# Antibody contacts on an anticodon-binding domain

The target is an aminoacyl-tRNA synthetase class I anticodon-binding domain-containing protein from an Acidobacteriota bacterium.

Target sequence: MFEKTVDLIRQRFFTLKDFSGQGRAYFSDDFDYDETAVKKNLHKEPRLREFLPALADRLEAVEPWTAEASEAALRAYAEEANVKAGLLINAARTMLTGQYVGPSMFEVFEVMGRDRSVNRLRSGVPWADTA

Starting antibody Fv, numbered sequentially along each chain: VH: DVQLQESGPSLVKPSQTLSLTCSVTGDTSLVLYWSWIRKFPGNRLEYMGYVKRRGKTKYNPSLKSRISITRDTSKNQYYLDLNSVTTEDTATYYCANDHLDYWGQGTLVTVSA VL: DIVLTQSPATLSVTPGNSVSLSCRASQSVYTRLHWYQQKSHESPRLLIKYATKRESGIPSRFRGRGRGTRFRLSINSVETEDFGMYFCQQSSSFPFTFGGGTKLEIK

Predicted complex (target, then binder):
Amino acid sequence: MFEKTVDLIRQRFFTLKDFSGQGRAYFSDDFDYDETAVKKNLHKEPRLREFLPALADRLEAVEPWTAEASEAALRAYAEEANVKAGLLINAARTMLTGQYVGPSMFEVFEVMGRDRSVNRLRSGVPWADTA
Amino acid sequence: DVQLQESGPSLVKPSQTLSLTCSVTGDTSLVLYWSWIRKFPGNRLEYMGYVKRRGKTKYNPSLKSRISITRDTSKNQYYLDLNSVTTEDTATYYCANDHLDYWGQGTLVTVSA
Amino acid sequence: DIVLTQSPATLSVTPGNSVSLSCRASQSVYTRLHWYQQKSHESPRLLIKYATKRESGIPSRFRGRGRGTRFRLSINSVETEDFGMYFCQQSSSFPFTFGGGTKLEIK
Repeated sequence: MFEKTVDLIRQRFFTLKDFSGQGRAYFSDDFDYDETAVKKNLHKEPRLREFLPALADRLEAVEPWTAEASEAALRAYAEEANVKAGLLINAARTMLTGQYVGPSMFEVFEVMGRDRSVNRLRSGVPWADTA
Repeated sequence: DVQLQESGPSLVKPSQTLSLTCSVTGDTSLVLYWSWIRKFPGNRLEYMGYVKRRGKTKYNPSLKSRISITRDTSKNQYYLDLNSVTTEDTATYYCANDHLDYWGQGTLVTVSA
Repeated sequence: DIVLTQSPATLSVTPGNSVSLSCRASQSVYTRLHWYQQKSHESPRLLIKYATKRESGIPSRFRGRGRGTRFRLSINSVETEDFGMYFCQQSSSFPFTFGGGTKLEIK
């Protein structure tokens, strides 16, 4: 899991500053949320306050915890909620990493683990930091 | 599981600073920030603010000029300072985790001459 | 700030009967509304998170419903240990806020 996490980060980050800043979310629960990411991926769709806890509930039940299984659960919920999967994917990226762009979200779910992913999807921080 | 406990003086004089400590034990690996909440006489609850592990804070605007929340991560302790208190700051003070599913036992602080 | 208005302020009930407590938000909090119980000399206890999800260990007689601005907590067949204060709390916008509470007392 550590090697996979490092490989994923290496695909998206090219400097030590990027690694220590934008990559912090992969190694710590104390990371920053990019203001543009929060605005564009979260606040433009206020219903994400509802969708993200609901997505977390479905992901919490996923077994085994793999990129493929988390993708299936996210896409199933997107269909249930009648929204584009991209909306949820981009929102989850910002919730889990604080960033606007990054690696495949389903690989991110896998390397972060279920408990951390679900906890971050339910977080109040992105909503507190911009209110 | 996480356990929290508040400690500090139970009586503070007006114009002084109210200072409390939250001591945390247990598994904190998923906690994003630590909260302070107070309950006034008459059952009104107020969310005061939070602190993240590396010290970033967010405060209720009603308290912004008077409140400071800090931490010592090596001790798993989180501190509340409330400056220039009045009798209206008499309340039971709680610390809690980020999702407010784990609370300390609470400590009553009376502000009185 | 989002104001949460709870009603009634006091609810008197005979054990075995069912009750419903109301929480209304001054603006939409979507599903980010949570319910707490607080008994005398105890800390608040989370009952329901995200409007409808019971916290682990909470009896099935507690049920949360609602979204947006109108929420209810139902207690089916109230038991003697259920008496105390009930608060709603929103985590949709900062500062997070609590309702004024409903006191559930024995009739």

All structures and binding changes here come from a model's prediction of each variant's interface, not from measurement.

## Light-chain CDR3 and the heavy-chain loops

We begin with light-chain S93F, at a serine that only grazes target Arg49. Introduce this mutation and what you get is an improvement in predicted binding. Phe93 rests against Arg49, although neighboring light-chain Ser92 gives up a hydrogen bond to that arginine. An aromatic ring offers a broad surface to an arginine side chain, which probably outweighs the loss. This variant becomes the incumbent, the best design so far and the base for further mutation.

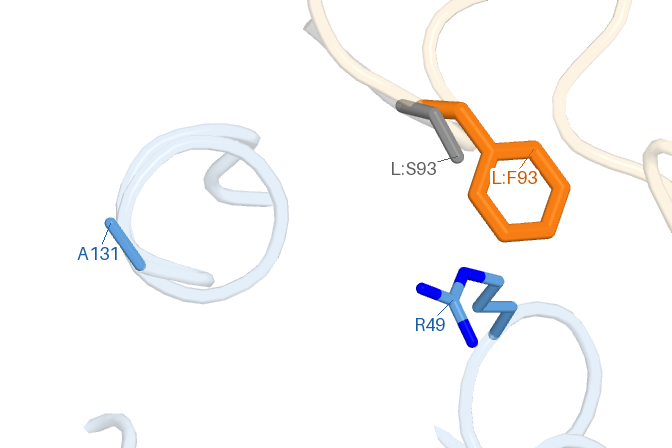
Light-chain S93F near target Arg49 and Ala131, with the old side chain in gray, the new one in orange and target residues in blue. Here and below, any dashes link polar atoms that lie close in one sampled model; a bond that most other predictions lack is treated as absent in the text.

Heavy-chain L30M replaces a leucine that lies against target Asp115 and Arg116 and makes a backbone hydrogen bond to Asn119. So, the L30M variant versus the incumbent: they are predicted to bind about the same. Methionine preserves those contacts and adds packing against Asn119. The two sizable nonpolar side chains appear to do much the same job, and Leu30 stays.

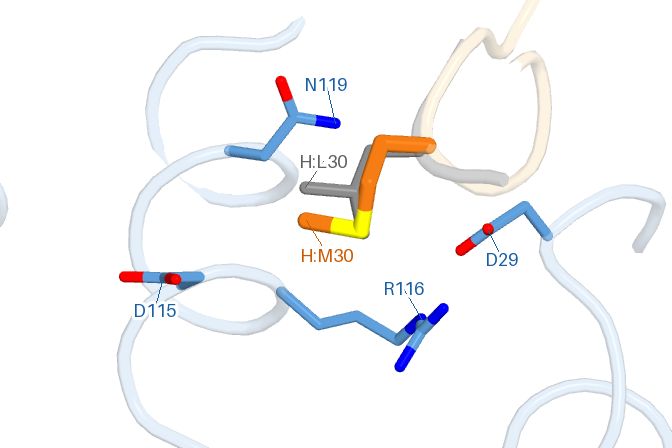
Heavy-chain L30M with target Asp29, Asp115, Arg116 and Asn119.

Heavy-chain Lys58 donates a hydrogen bond to the backbone of target Ala128. The binder is changed by K58H, and what follows for modelled binding is essentially no net effect. Histidine makes the same kind of bond and also leans on Ala128, suggesting that a donor without lysine's full positive charge is adequate here. The incumbent keeps Lys58.

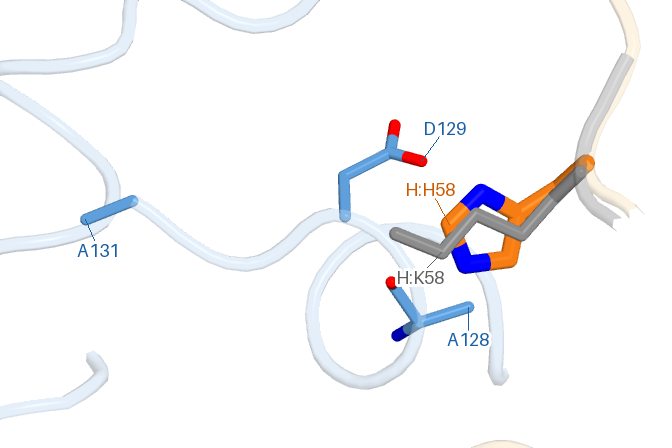
Heavy-chain K58H with target Ala128, Asp129 and Ala131.

Light-chain F93Q exchanges the ring lying against target Arg49 for a polar amide. Introduce it and you get a steep decline in predicted binding. Gln93 finds no lasting contact with the target, and heavy-chain Tyr50 loses its packing against target Ala128. Both serine and glutamine fall short of phenylalanine, so this position seems to reward a flat, nonpolar face more than hydrogen-bonding ability. Phe93 is retained.

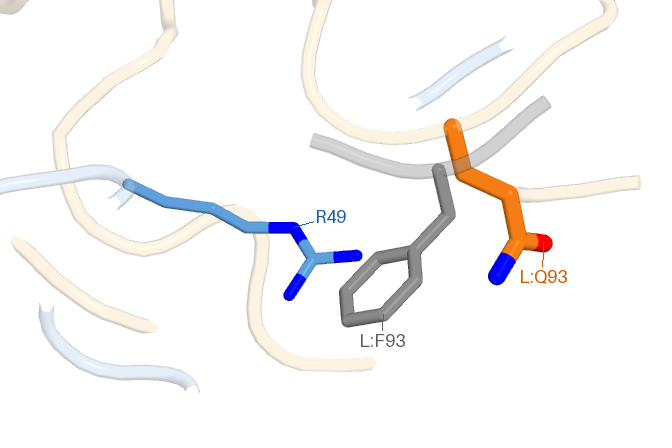
Light-chain F93Q beside target Arg49.

## Heavy-chain CDR1 and light-chain CDR2

Heavy-chain L32I swaps a leucine packed against target Asp29 for its isomer. Set this variant against the incumbent, and the variant is predicted to bind tighter. Ile32 makes only glancing contact with target Asp29, Asn119, Arg120, Ser123 and Val125, while heavy-chain Lys58 gains packing against target Ala128. Branching closer to the backbone may let the heavy chain settle differently, though the contacts give no firm explanation. The new incumbent carries heavy-chain L32I along with light-chain S93F.

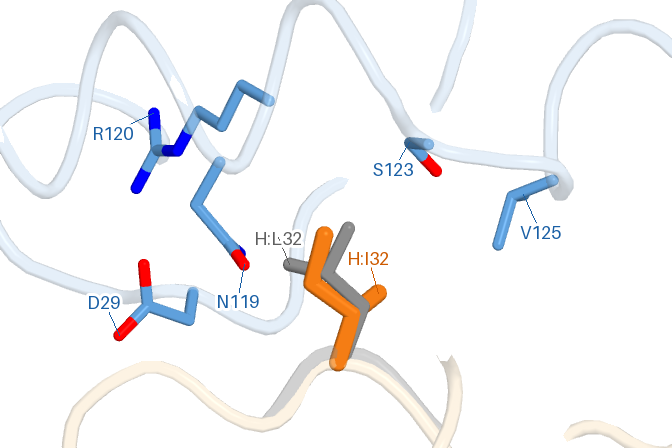
Heavy-chain L32I with target Asp29, Asn119, Arg120, Ser123 and Val125.

Light-chain Lys53 sits among mixed charges on the target: it touches Asp57, forms a salt bridge with Glu60 and lies near the positive Arg122. The charge is reversed by K53E, and what follows for computed binding is impairment. Glu53 pairs with Arg122, but it forfeits the Glu60 bridge and brings a negative charge close to Asp57. Light-chain Arg32 also loses its packing against target Trp127. The acidic neighbors seem to count for more than the basic one, and Lys53 stays.

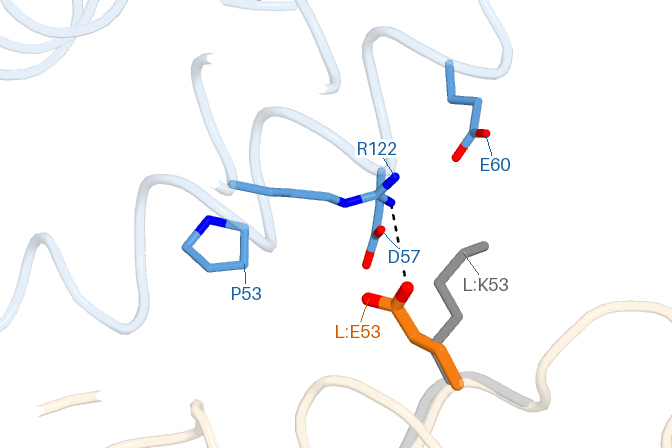
Light-chain K53E with target Pro53, Asp57, Glu60 and Arg122.

Heavy-chain L30S shortens the leucine that spans target Asp115 and Arg116. Make this mutation and the result is a large drop in predicted binding. Ser30 merely brushes target Asp29 and Asn119, with neither the old packing nor the backbone hydrogen bond to Asn119. Heavy-chain Arg53 also loses a backbone hydrogen bond to target Asp30. Since methionine is tolerated, side-chain bulk probably helps hold this loop in place. Leu30 is kept.

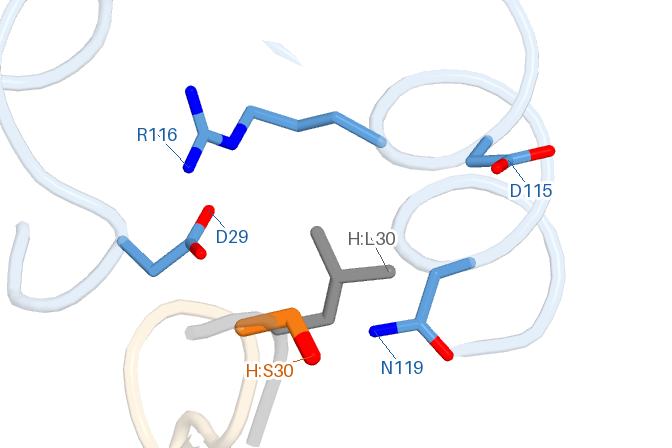
Heavy-chain L30S with target Asp29, Asp115, Arg116 and Asn119.

Heavy-chain V31N alters a valine that has only marginal contact with target Asp29. So, V31N versus the incumbent: the variant is expected to bind more weakly. Asn31 is just as marginal, and the differences appear elsewhere. Heavy-chain His99 gains packing against target Asn119, but packing is lost between heavy-chain Lys58 and target Ala128, and between light-chain Phe96 and target Gly124. The effect may be indirect, through loop shape. Val31 remains.

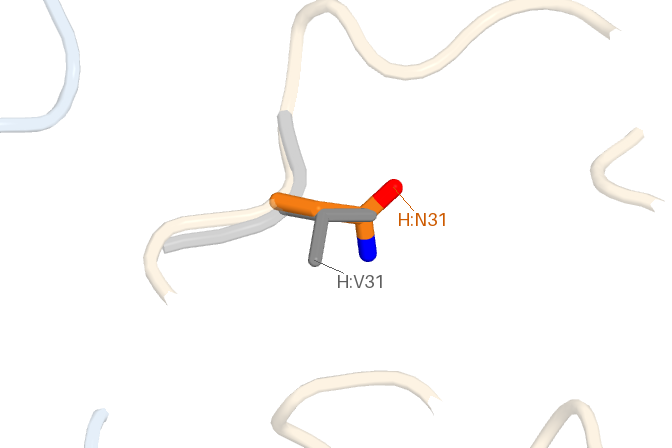
Heavy-chain V31N, with no target residue near enough to be drawn.

Heavy-chain Ser29 lightly touches target Asp29 and Arg116. Its side chain is removed by S29G, and what follows is no appreciable change in predicted binding. Glycine skims the same residues, while heavy-chain Leu30 gains packing against target Asn119 and light-chain Phe96 loses it against target Gly124. The serine hydroxyl apparently contributes little. The incumbent is unchanged.

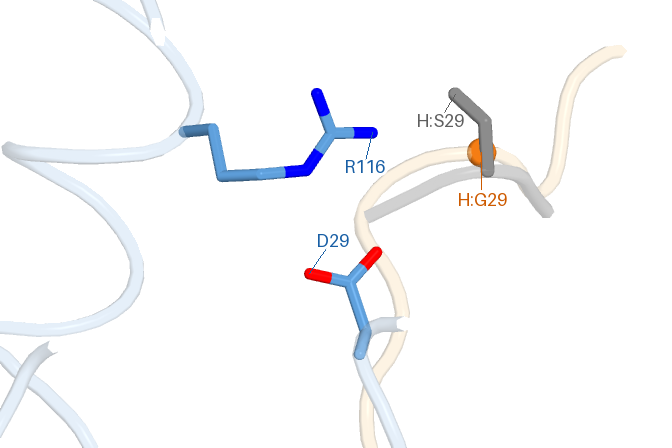
Heavy-chain S29G with target Asp29 and Arg116.

## Light-chain CDR1

Light-chain R32F replaces an arginine that lies against target Arg49 and Trp127 and hydrogen-bonds to the backbone of Arg122 and Ser123. Introduce phenylalanine and what you get is a sharp decline in modelled binding. The model can no longer place the antibody reliably, so there are no new contacts to interpret. A likely cause is that a phenyl ring cannot donate hydrogen bonds to backbone carbonyls as arginine does. Arg32 stays.

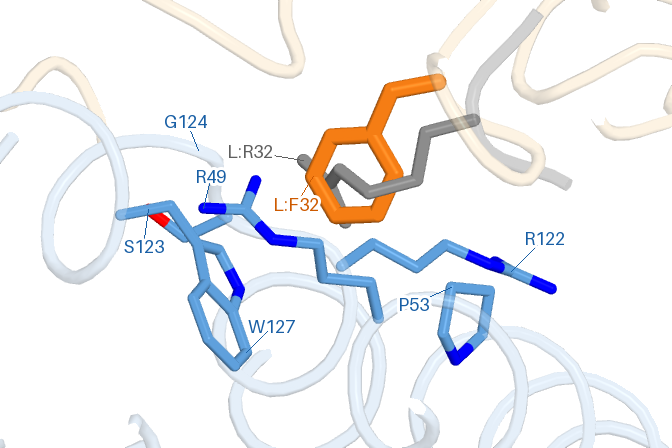
Light-chain R32F with target Arg49, Arg122, Ser123 and Trp127 among the residues shown.

Next door, light-chain T31N changes a threonine that rests on target Glu50. Compared with the incumbent, this variant is predicted to bind far more weakly. Its position on the target is uncertain, and the one contact of threonine hardly explains so large an effect. Perhaps its compact, branched side chain also supports the loop in a way that asparagine cannot. Thr31 is retained.

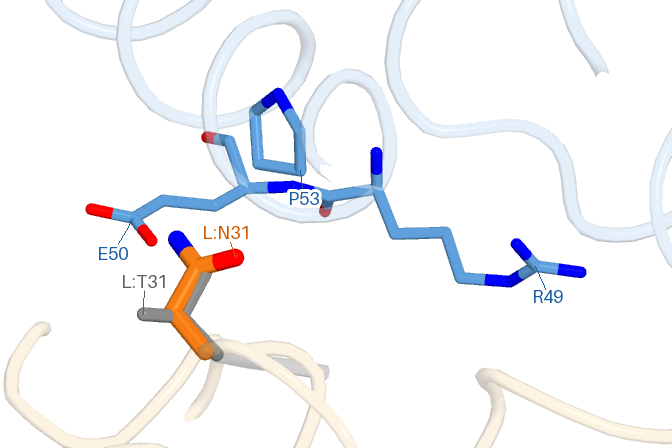
Light-chain T31N, overlaid on the incumbent's pose, with target Arg49, Glu50 and Pro53.

## Light-chain CDR3 and the CDR1 loops of both chains

Light-chain Phe94 sits against target Ala128. The ring is enlarged by F94W, and what follows for predicted binding is enhancement. Trp94 has the same partner, so no new contact accounts for the gain. The broader indole may simply cover this small nonpolar residue more fully. F94W joins light-chain S93F and heavy-chain L32I in the incumbent.

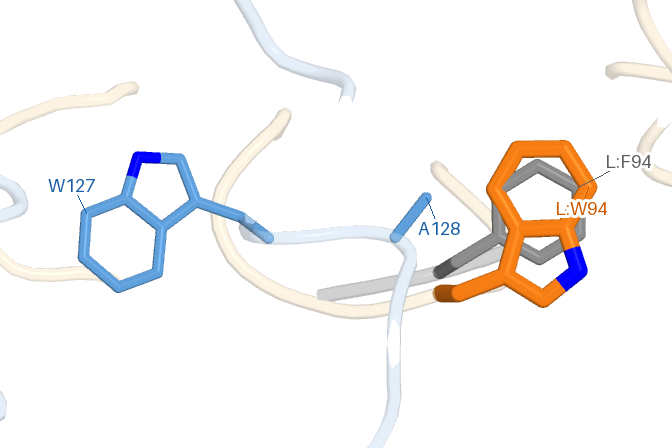
Light-chain F94W with target Trp127 and Ala128.

Heavy-chain L30R replaces a leucine that still packs against target Asp115 and Arg116 and now makes backbone hydrogen bonds to both Asp29 and Asn119. Put arginine here and you get a decline in computed binding. Arg30 keeps the bond to Asn119, but loses the packing and the bond to Asp29, and its charge ends up near Arg116. Repulsion probably adds to the cost. Read alongside methionine and serine, this suggests that the position needs nonpolar character as well as size. Leu30 stays.

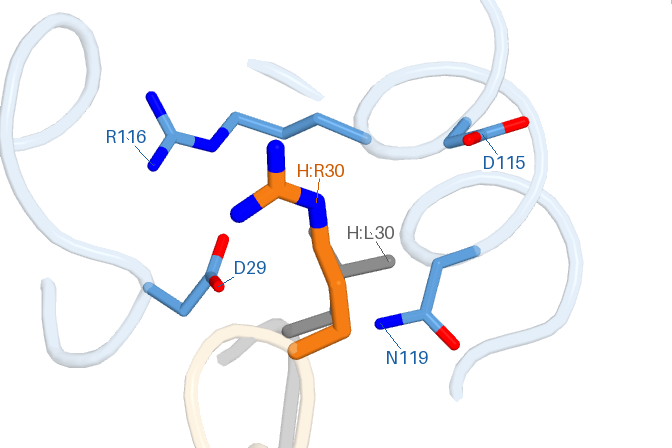
Heavy-chain L30R with target Asp29, Asp115, Arg116 and Asn119.

Light-chain Y30N removes a ring that stretches across target Pro46, Arg47 and Arg49. So, Y30N versus the incumbent: the variant is expected to bind much more weakly. No dependable bound arrangement emerges. Proline and arginine both pack well against aromatic faces, and asparagine is presumably too small and polar to supply such a surface. Tyr30 is kept.

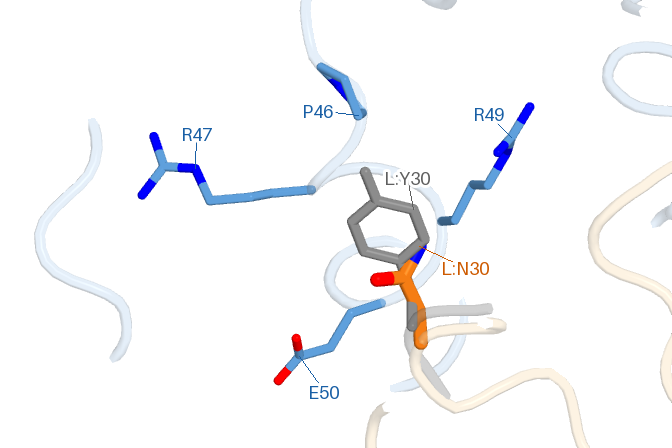
Light-chain Y30N with target Pro46, Arg47, Arg49 and Glu50.

Light-chain Ser92 makes a backbone hydrogen bond to target Arg49. The binder is changed by S92R, and what follows for predicted binding is severe impairment. The model cannot settle on how this variant docks. Arginine could in principle make the same backbone bond, so the likelier trouble is a bulky, positive side chain crowding and repelling Arg49. Ser92 remains.

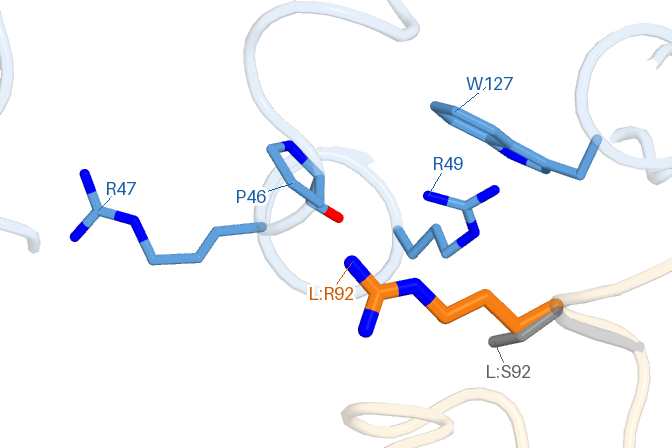
Light-chain S92R, overlaid on the incumbent's pose, with target Pro46, Arg47, Arg49 and Trp127.

## The interface as a whole

The best design overall combines heavy-chain L32I with light-chain S93F and F94W, and it is predicted to bind far better than the starting antibody.

Its sequence: VH: DVQLQESGPSLVKPSQTLSLTCSVTGDTSLVIYWSWIRKFPGNRLEYMGYVKRRGKTKYNPSLKSRISITRDTSKNQYYLDLNSVTTEDTATYYCANDHLDYWGQGTLVTVSA VL: DIVLTQSPATLSVTPGNSVSLSCRASQSVYTRLHWYQQKSHESPRLLIKYATKRESGIPSRFRGRGRGTRFRLSINSVETEDFGMYFCQQSSFWPFTFGGGTKLEIK

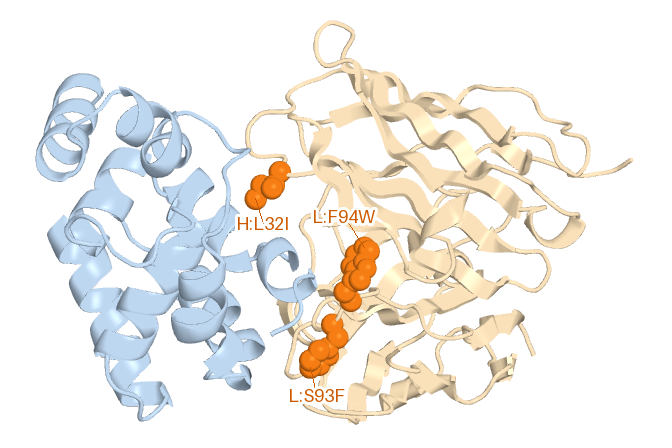
The whole final complex, with the target in pale blue, the binder in pale orange and the side chains that differ from the start as orange spheres.

Around target Arg49, the predictions favor aromatic rings at light-chain positions 30 and 93, a small serine at 92 and threonine at 31. They also favor light-chain Arg32 as a donor to the target backbone, a positive light-chain Lys53 facing target Asp57 and Glu60, and the large ring of light-chain Trp94 over target Ala128.

On the heavy chain, they favor a sizable nonpolar residue at position 30, either leucine or methionine, followed by the branched Val31 and Ile32. Position 29 tolerates glycine, and 58 tolerates histidine. Heavy-chain Lys52, Arg53 and Arg54 gather around target Asp30, while heavy-chain His99 and light-chain Tyr50 meet target Arg122, but no variant tests these contacts.

The predictions argue against trading packed rings or heavy-chain Leu30 for polar side chains, removing the donors of light-chain Arg32, or making light-chain position 53 acidic. They also disfavor arginine at heavy-chain 30 and light-chain 92, where the target already presents an arginine of its own.